# Mutating a helical minibinder against a DUF1540 protein

The target was a DUF1540 domain-containing protein from Actinomycetes, possibly a single domain of it.

Target sequence: MADMPRILDCSVTSCSYNKDKNCGAAAITVGYSTSCTTFIPLTVKGGLERAKPFVGACQKADCVHNSALECTAAAISVGAGTADCLSFEAR

Starting minibinder, 68 residues: SSMSDEEFLEKFARYHPAIEMLLIEGLYEEARELYEELKNLSPEELQEKQKEVYRSIIRKIREKRRRQ

Backbone model:
Amino acid sequence: MADMPRILDCSVTSCSYNKDKNCGAAAITVGYSTSCTTFIPLTVKGGLERAKPFVGACQKADCVHNSALECTAAAISVGAGTADCLSFEAR
Amino acid sequence: SSMSDEEFLEKFARYHPAIEMLLIEGLYEEARELYEELKNLSPEELQEKQKEVYRSIIRKIREKRRRQ
Repeated sequence: MADMPRILDCSVTSCSYNKDKNCGAAAITVGYSTSCTTFIPLTVKGGLERAKPFVGACQKADCVHNSALECTAAAISVGAGTADCLSFEAR
Repeated sequence: SSMSDEEFLEKFARYHPAIEMLLIEGLYEEARELYEELKNLSPEELQEKQKEVYRSIIRKIREKRRRQ
């Protein structure tokens, strides 16, 4: 609970860091639109071999889980379509 | 320029999100300094430092916002 939230899975299969719904980035940033801004749509897959990604920062201040750029959720998932944080909850 | 896409993705996965946050906040000197520090770390060193890197950049952003 004191650690930054884990990324349980990511449904954005077009992201170069997505391998079998696992994220290969060291961390992600959630932007103002609730979307993962770490998303990168190259035609090849890559990233860290055994990443344990977490939410490094979140810019969506309207989320009940956002405490001054930090996410207080236990974990999140990234949804298809817009790469949105599925744990977002408006105040 | 002739870095493979796989090598590019690996390097970007290590530091891009932290550097991106600083750039978005206009902390360019801090972003350049962090990039120089991170690019020379081994994968093991970088993995161990990730949480502290994010805590450090959040502190810098909070401090900048308080001064404005």

The site lay in the target's loops. Binder helix 1 ran across target Y17 and the stretch from I40 to L48, while helix 3 covered target M4, A27, F54 and L69, between the acidic D3 and E70. All structures and outcomes here were computed, not measured.

Each mutant was made from, and compared with, the baseline: the best design up to that point. Mutations always refer to the binder.

## 1. P17L and E20D

This helix 1 mutant underperformed in silico and was dropped. Binder P17 had rested on target A27, while binder E20 only grazed target T37. Leucine may have fitted the proline's place poorly, but the mutant had no reliable pose, and the two effects could not be separated.

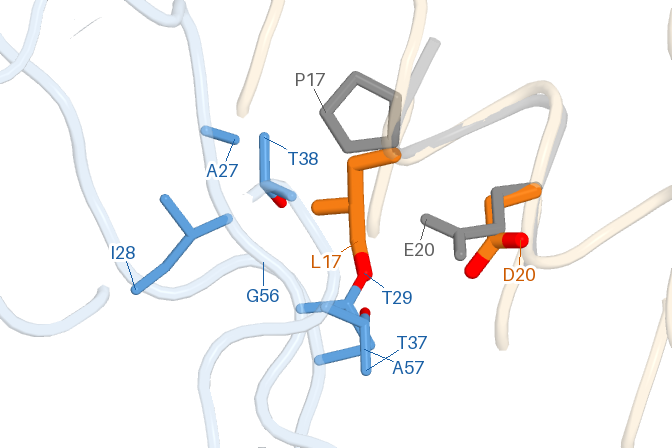
P17L and E20D near target A27 and T37, with old side chains gray, new ones orange and target residues blue. The close-ups each come from a single predicted structure, whose polar contacts are dashed; some don't hold up in repeat predictions, and the text doesn't count them.

## 2. R62Q

Predicted affinity was essentially unchanged by R62Q in helix 3, so the baseline stood. Arginine had hydrogen-bonded to the backbone of target S67 and A68 and formed a salt bridge with E70. Glutamine kept only the A68 bond, while binder R55 gained contact with target M4. The salt bridge appeared dispensable here.

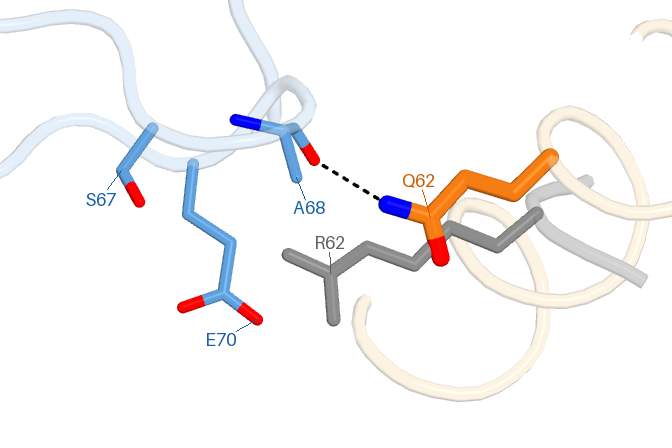
R62Q beside target S67, A68 and E70.

## 3. D5Y, I24S and K51Y

With D5Y and I24S in helix 1 and K51Y in helix 3, the mutant roughly matched the baseline in silico and was not kept. Y5 lost target V44, S24 remained peripheral, and Y51 exchanged target F54 and a salt bridge with D3 for contact with M4. The pose shifted, and gains such as a hydrogen bond from binder Y54 to target T29 may have offset the losses.

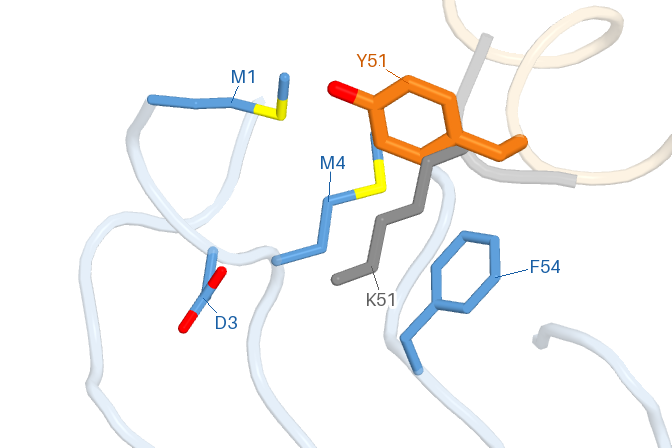
K51Y near target D3, M4 and F54.

## 4. K51F and Y54A

This helix 3 mutant was predicted to bind more weakly and was discarded. Binder Y54 had lain against target M4, A27, F54 and G56, and binder K51 had paired with target D3. No dependable pose emerged, plausibly through loss of the ring at 54, the charge at 51, or both.

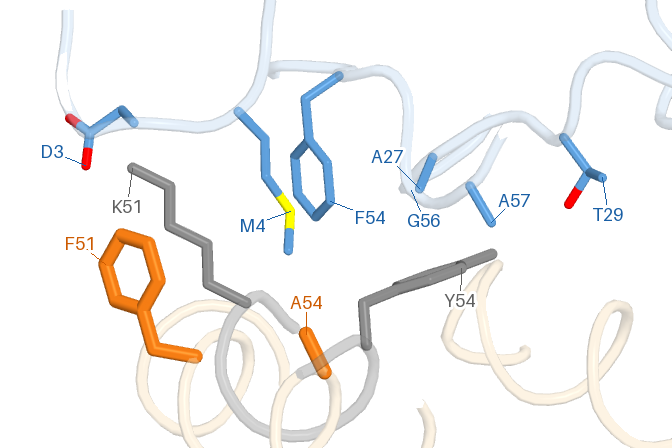
Y54A and K51F laid onto the earlier pose, near target D3, M4, A27 and F54.

## 5. Y54F

Y54F alone left predicted affinity about level and was not adopted. Phenylalanine still met target A27, F54 and G56, though not M4, and binder R62 lost its bond to target A68. The tyrosine hydroxyl therefore seemed unnecessary on this largely nonpolar patch.

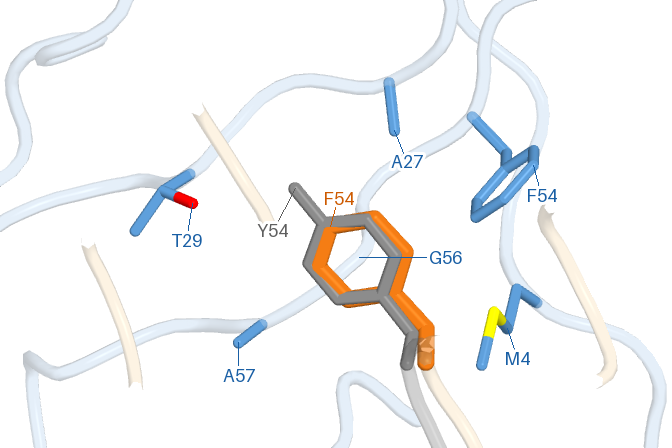
Y54F with target M4, A27, F54 and G56.

## 6. L9K, E25Q and Y54I

Predicted affinity was far lower with L9K, E25Q and Y54I, and none was kept. In helix 1, L9 had nestled among target Y17, I40, L42 and V44, while E25 skimmed target Y32 and Q59. The mutant could not be placed reliably. Charge in a greasy patch or loss of the ring at binder position 54 could have contributed.

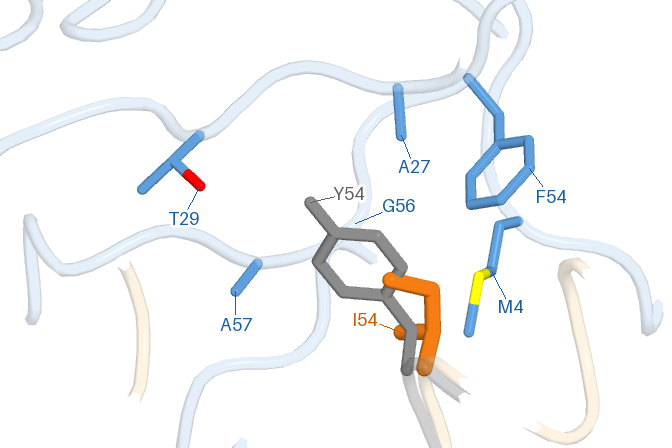
Y54I overlaid on the earlier pose, with target M4, A27 and F54.

## 7. R55E

The helix 3 charge reversal R55E underperformed in silico, so arginine stayed. It had only brushed target A2, D3 and M4, yet the glutamate mutant found no convincing pose. Repulsion from target D3 was a plausible cause, since charges interact without close packing.

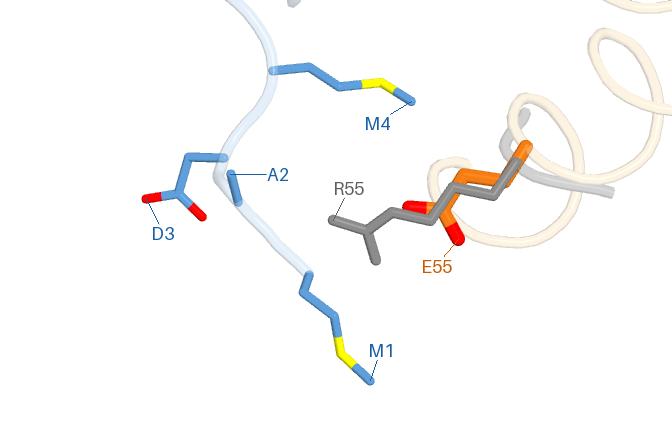
R55E near target A2, D3 and M4.

## 8. M21E and Y54I

Together, M21E and Y54I gave a much lower predicted affinity and were rejected. Binder M21, in helix 1, had touched target T29, A57 and Q59. The new pose was uncertain. Burying a carboxylate may have been costly, and branched isoleucine may have replaced the flat ring poorly.

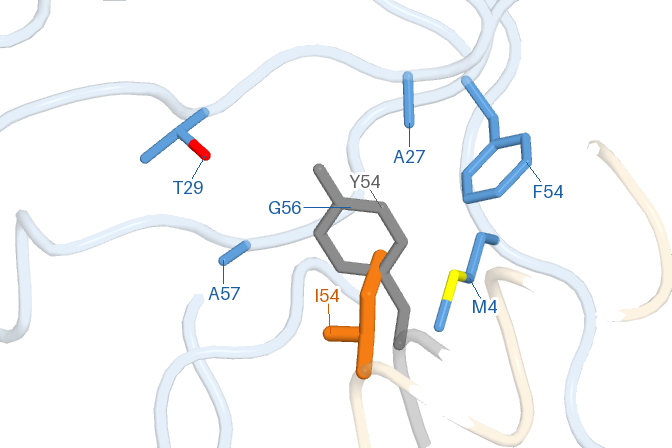
Y54I amid target M4, A27, F54 and G56.

## 9. K51R and I61R

This helix 3 pair underperformed badly in silico and was set aside. K51R preserved the charge facing target D3, whereas I61R put a charge where isoleucine had met target L69. The latter was the likelier chemical mismatch, but neither mutation was isolated and no trustworthy pose was obtained.

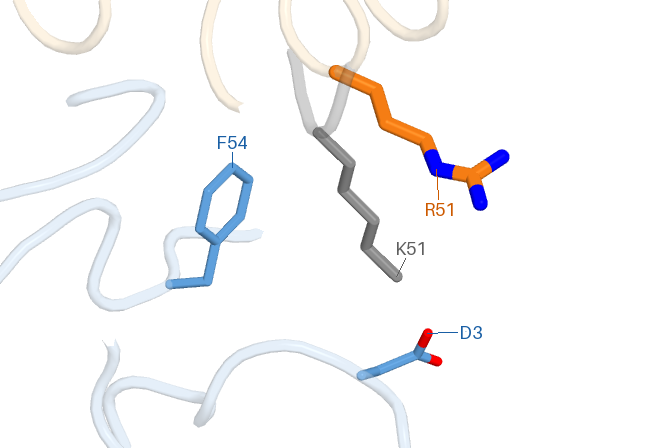
K51R laid onto the earlier pose, beside target D3 and F54.

## 10. L9D

The L9D mutant was predicted to bind about as tightly as the baseline, which remained in place. Aspartate gave up leucine's hydrophobic contacts, and binder A13 lost contacts with target Y17, A26 and L48. Helix 3 may have compensated, as its Q47 reached target L48 and its Y54 bonded to target T29. Even a well-packed residue could be expendable.

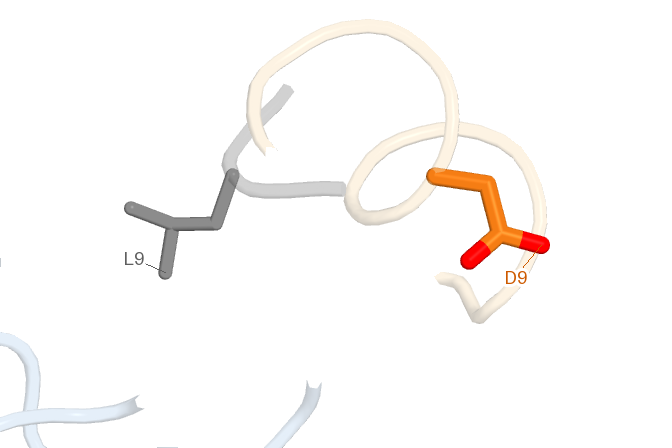
L9D with the old binder laid onto the new pose and no target residue close enough to draw.

## 11. M21F and K51N

M21F with K51N lowered predicted affinity and was not retained. A rigid ring replaced the flexible methionine beside target T29, A57 and Q59, and asparagine removed the charge paired with target D3. Without a credible pose, crowding and the lost salt bridge both remained possible causes.

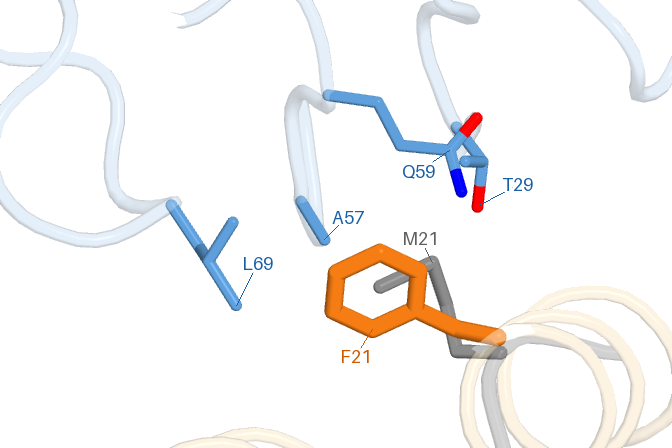
M21F near target T29, A57 and Q59.

## 12. R55V and I58T

Weaker binding was predicted for this helix 3 mutant, leaving the baseline unchanged. Valine removed a positive charge near target D3, and threonine offered less nonpolar surface where binder I58 had met target L69 and E70. Either might have mattered, but the complex was too uncertain to tell.

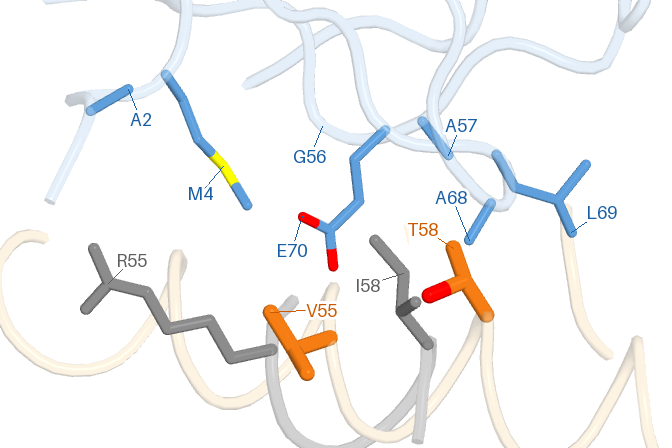
I58T and R55V with target M4, L69 and E70.

## 13. L9W and Y54E

The mutant carrying L9W and Y54E was predicted to bind far more weakly and was dropped. It had no well-defined pose. Tryptophan may have crowded the patch around target Y17 and L42, while glutamate put a charge in place of the ring against target A27 and F54.

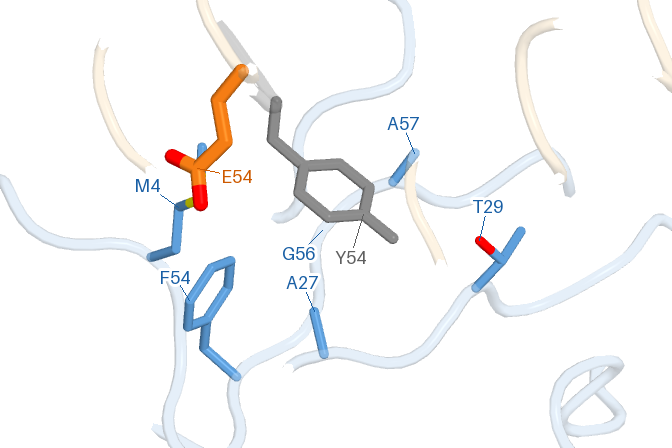
Y54E overlaid on the earlier pose, among target M4, A27 and F54.

## 14. A13Q and I58K

A13Q in helix 1 with I58K in helix 3 outperformed in silico and became the baseline. K58 kept contact with target L69 and E70, reached A57, and added a salt bridge to E70 and a hydrogen bond to the G56 backbone. Lysine seemed suited to this spot, offering both a nonpolar stem and a charged tip.

Binder Q13 touched target Y17 and bonded to the A26 backbone, but lost G47 and L48. Elsewhere, binder Y54 traded target F54 for a bond to T29, and binder R14 left target L48. Neither mutation could be credited alone.

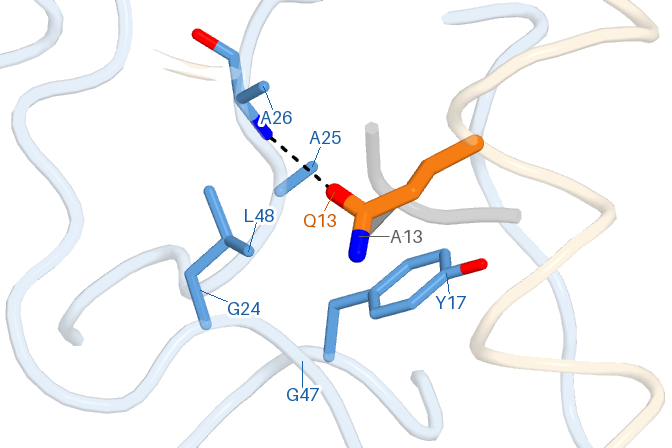
A13Q near target Y17, A26, G47 and L48.

## 15. L46Y and Q47K

Predicted affinity was much lower for this helix 3 pair, which was discarded. Binder L46 had leaned on target A26, and binder Q47 had touched target L48 and bonded to the R50 backbone. The mutant lacked a reliable pose, perhaps because tyrosine was too bulky or lysine was repelled by target R50 and K52.

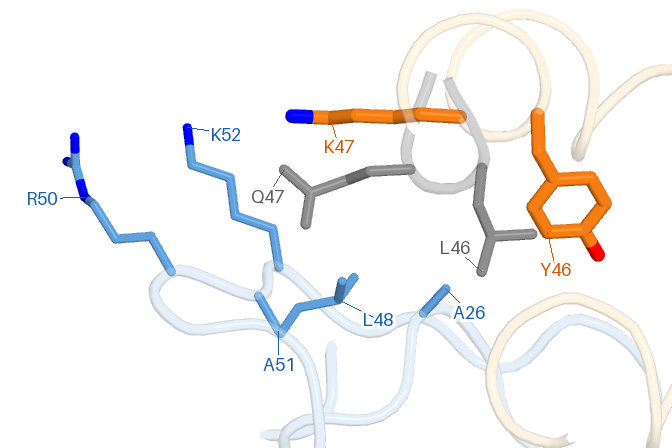
Q47K and L46Y beside target A26, L48, R50 and K52.

## 16. L9M, Q50F and K51R

This triple mutant was predicted to bind more tightly, and all three mutations were carried forward. In helix 1, M9 occupied much of leucine's patch, losing target I40 and a bond to Y17 but gaining G46. In helix 3, F50 added target L48 to the existing A26 and F54 contacts, while R51 added hydrogen bonds to the backbone of target D3 and M4. Binder Q13 switched its bond from target A26 to G47, and binder R14 regained target L48.

Broader nonpolar packing and arginine's multiple donors may both have helped. The result also suggested that I61R had been the liability in mutant 9, although the backgrounds differed.

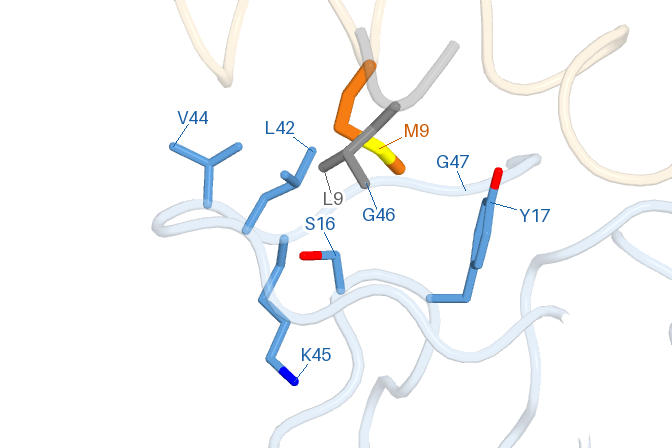
L9M among target S16, Y17, L42, V44 and G46.

## 17. E25Q and Y54I

E25Q with Y54I underperformed by a wide margin in silico and was rejected. Q25 lost glutamate's hydrogen bonds to target Y32 and Q59, touching L69 instead. I54 met target M4 and F54 but no longer A27 or G56, and binder H16, M21 and I24 also lost contacts. Every mutant containing Y54I had fared far worse, which implicated it without isolating it.

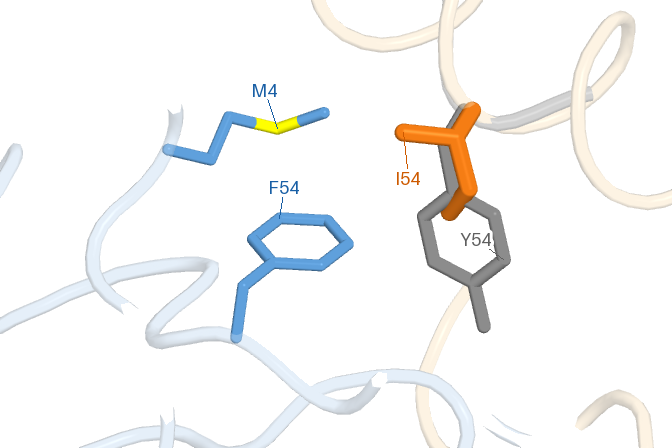
Y54I with the old binder laid onto the new pose, beside target M4 and F54.

## 18. E20A

Predicted affinity was higher with E20A in helix 1, and this mutant became the baseline. Glutamate had scarcely reached target T37, and alanine made no persistent contact, so the contacts did not explain the gain. Alanine may have steadied the helix or removed an unpaired charge from the rim.

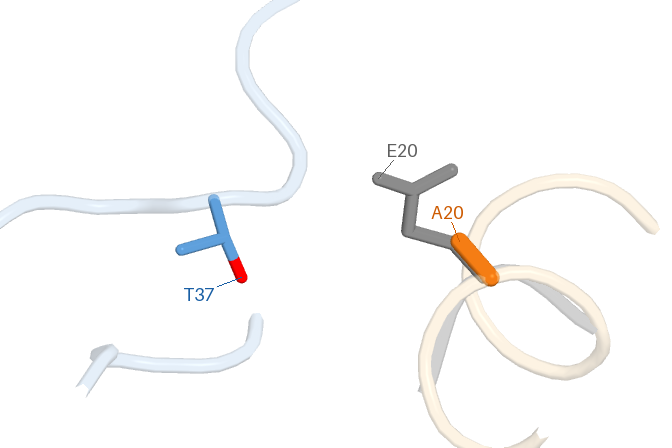
E20A near target T37.

## 19. R14N

Far weaker binding was predicted for R14N in helix 1, so arginine was retained. Its long side chain had lain against target L48, and the asparagine mutant could not be placed with confidence. Lost reach, lost charge or a less stable helix could each have contributed.

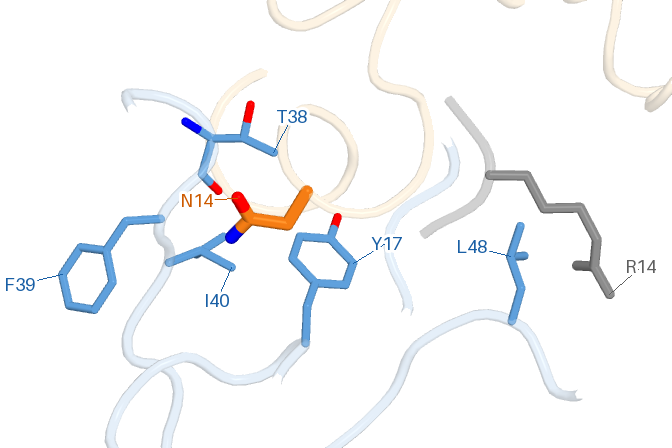
R14N laid onto the earlier pose, with target Y17, I40 and L48.

## The resulting design and the target's preferences

The best design was mutant 18, carrying L9M, A13Q, E20A, Q50F, K51R and I58K. It far outperformed the starting design in silico, and its interface was predicted with confidence.

Final sequence: SSMSDEEFMEKFQRYHPAIAMLLIEGLYEEARELYEELKNLSPEELQEKFREVYRSIKRKIREKRRRQ

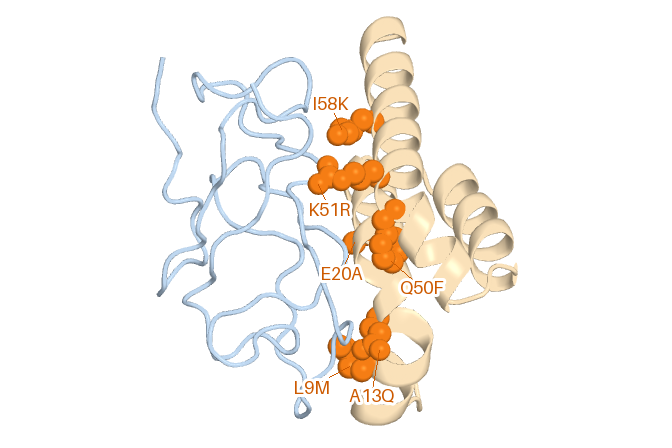
The final complex, with the target pale blue, the binder pale orange and side chains that differ from the start as orange spheres.

On helix 3, the predictions favored an aromatic center flanked by positive charges. Binder position 54 accepted tyrosine or phenylalanine against target A27, F54 and G56, and binder F50 extended the packing to target L48. Binder R51 and R55 addressed target D3 and M4, while binder K58 and the more replaceable R62 paired with target E70. Nonpolar I61 covered target L69.

On helix 1, they favored arginine at 14 against target L48 and alanine over glutamate at 20. Binder M9 lay in a hydrophobic patch, though position 9 had tolerated aspartate. Binder M21 met target A57, and binder Q13 and E25 supplied hydrogen bonds.

The changes most clearly disfavored were an acid at 55 and asparagine at 14, each tested alone. Evidence from combined mutations also argued against a nonaromatic residue at 54, charge at 61, charge or a ring at 21, and tyrosine at 46 paired with lysine at 47.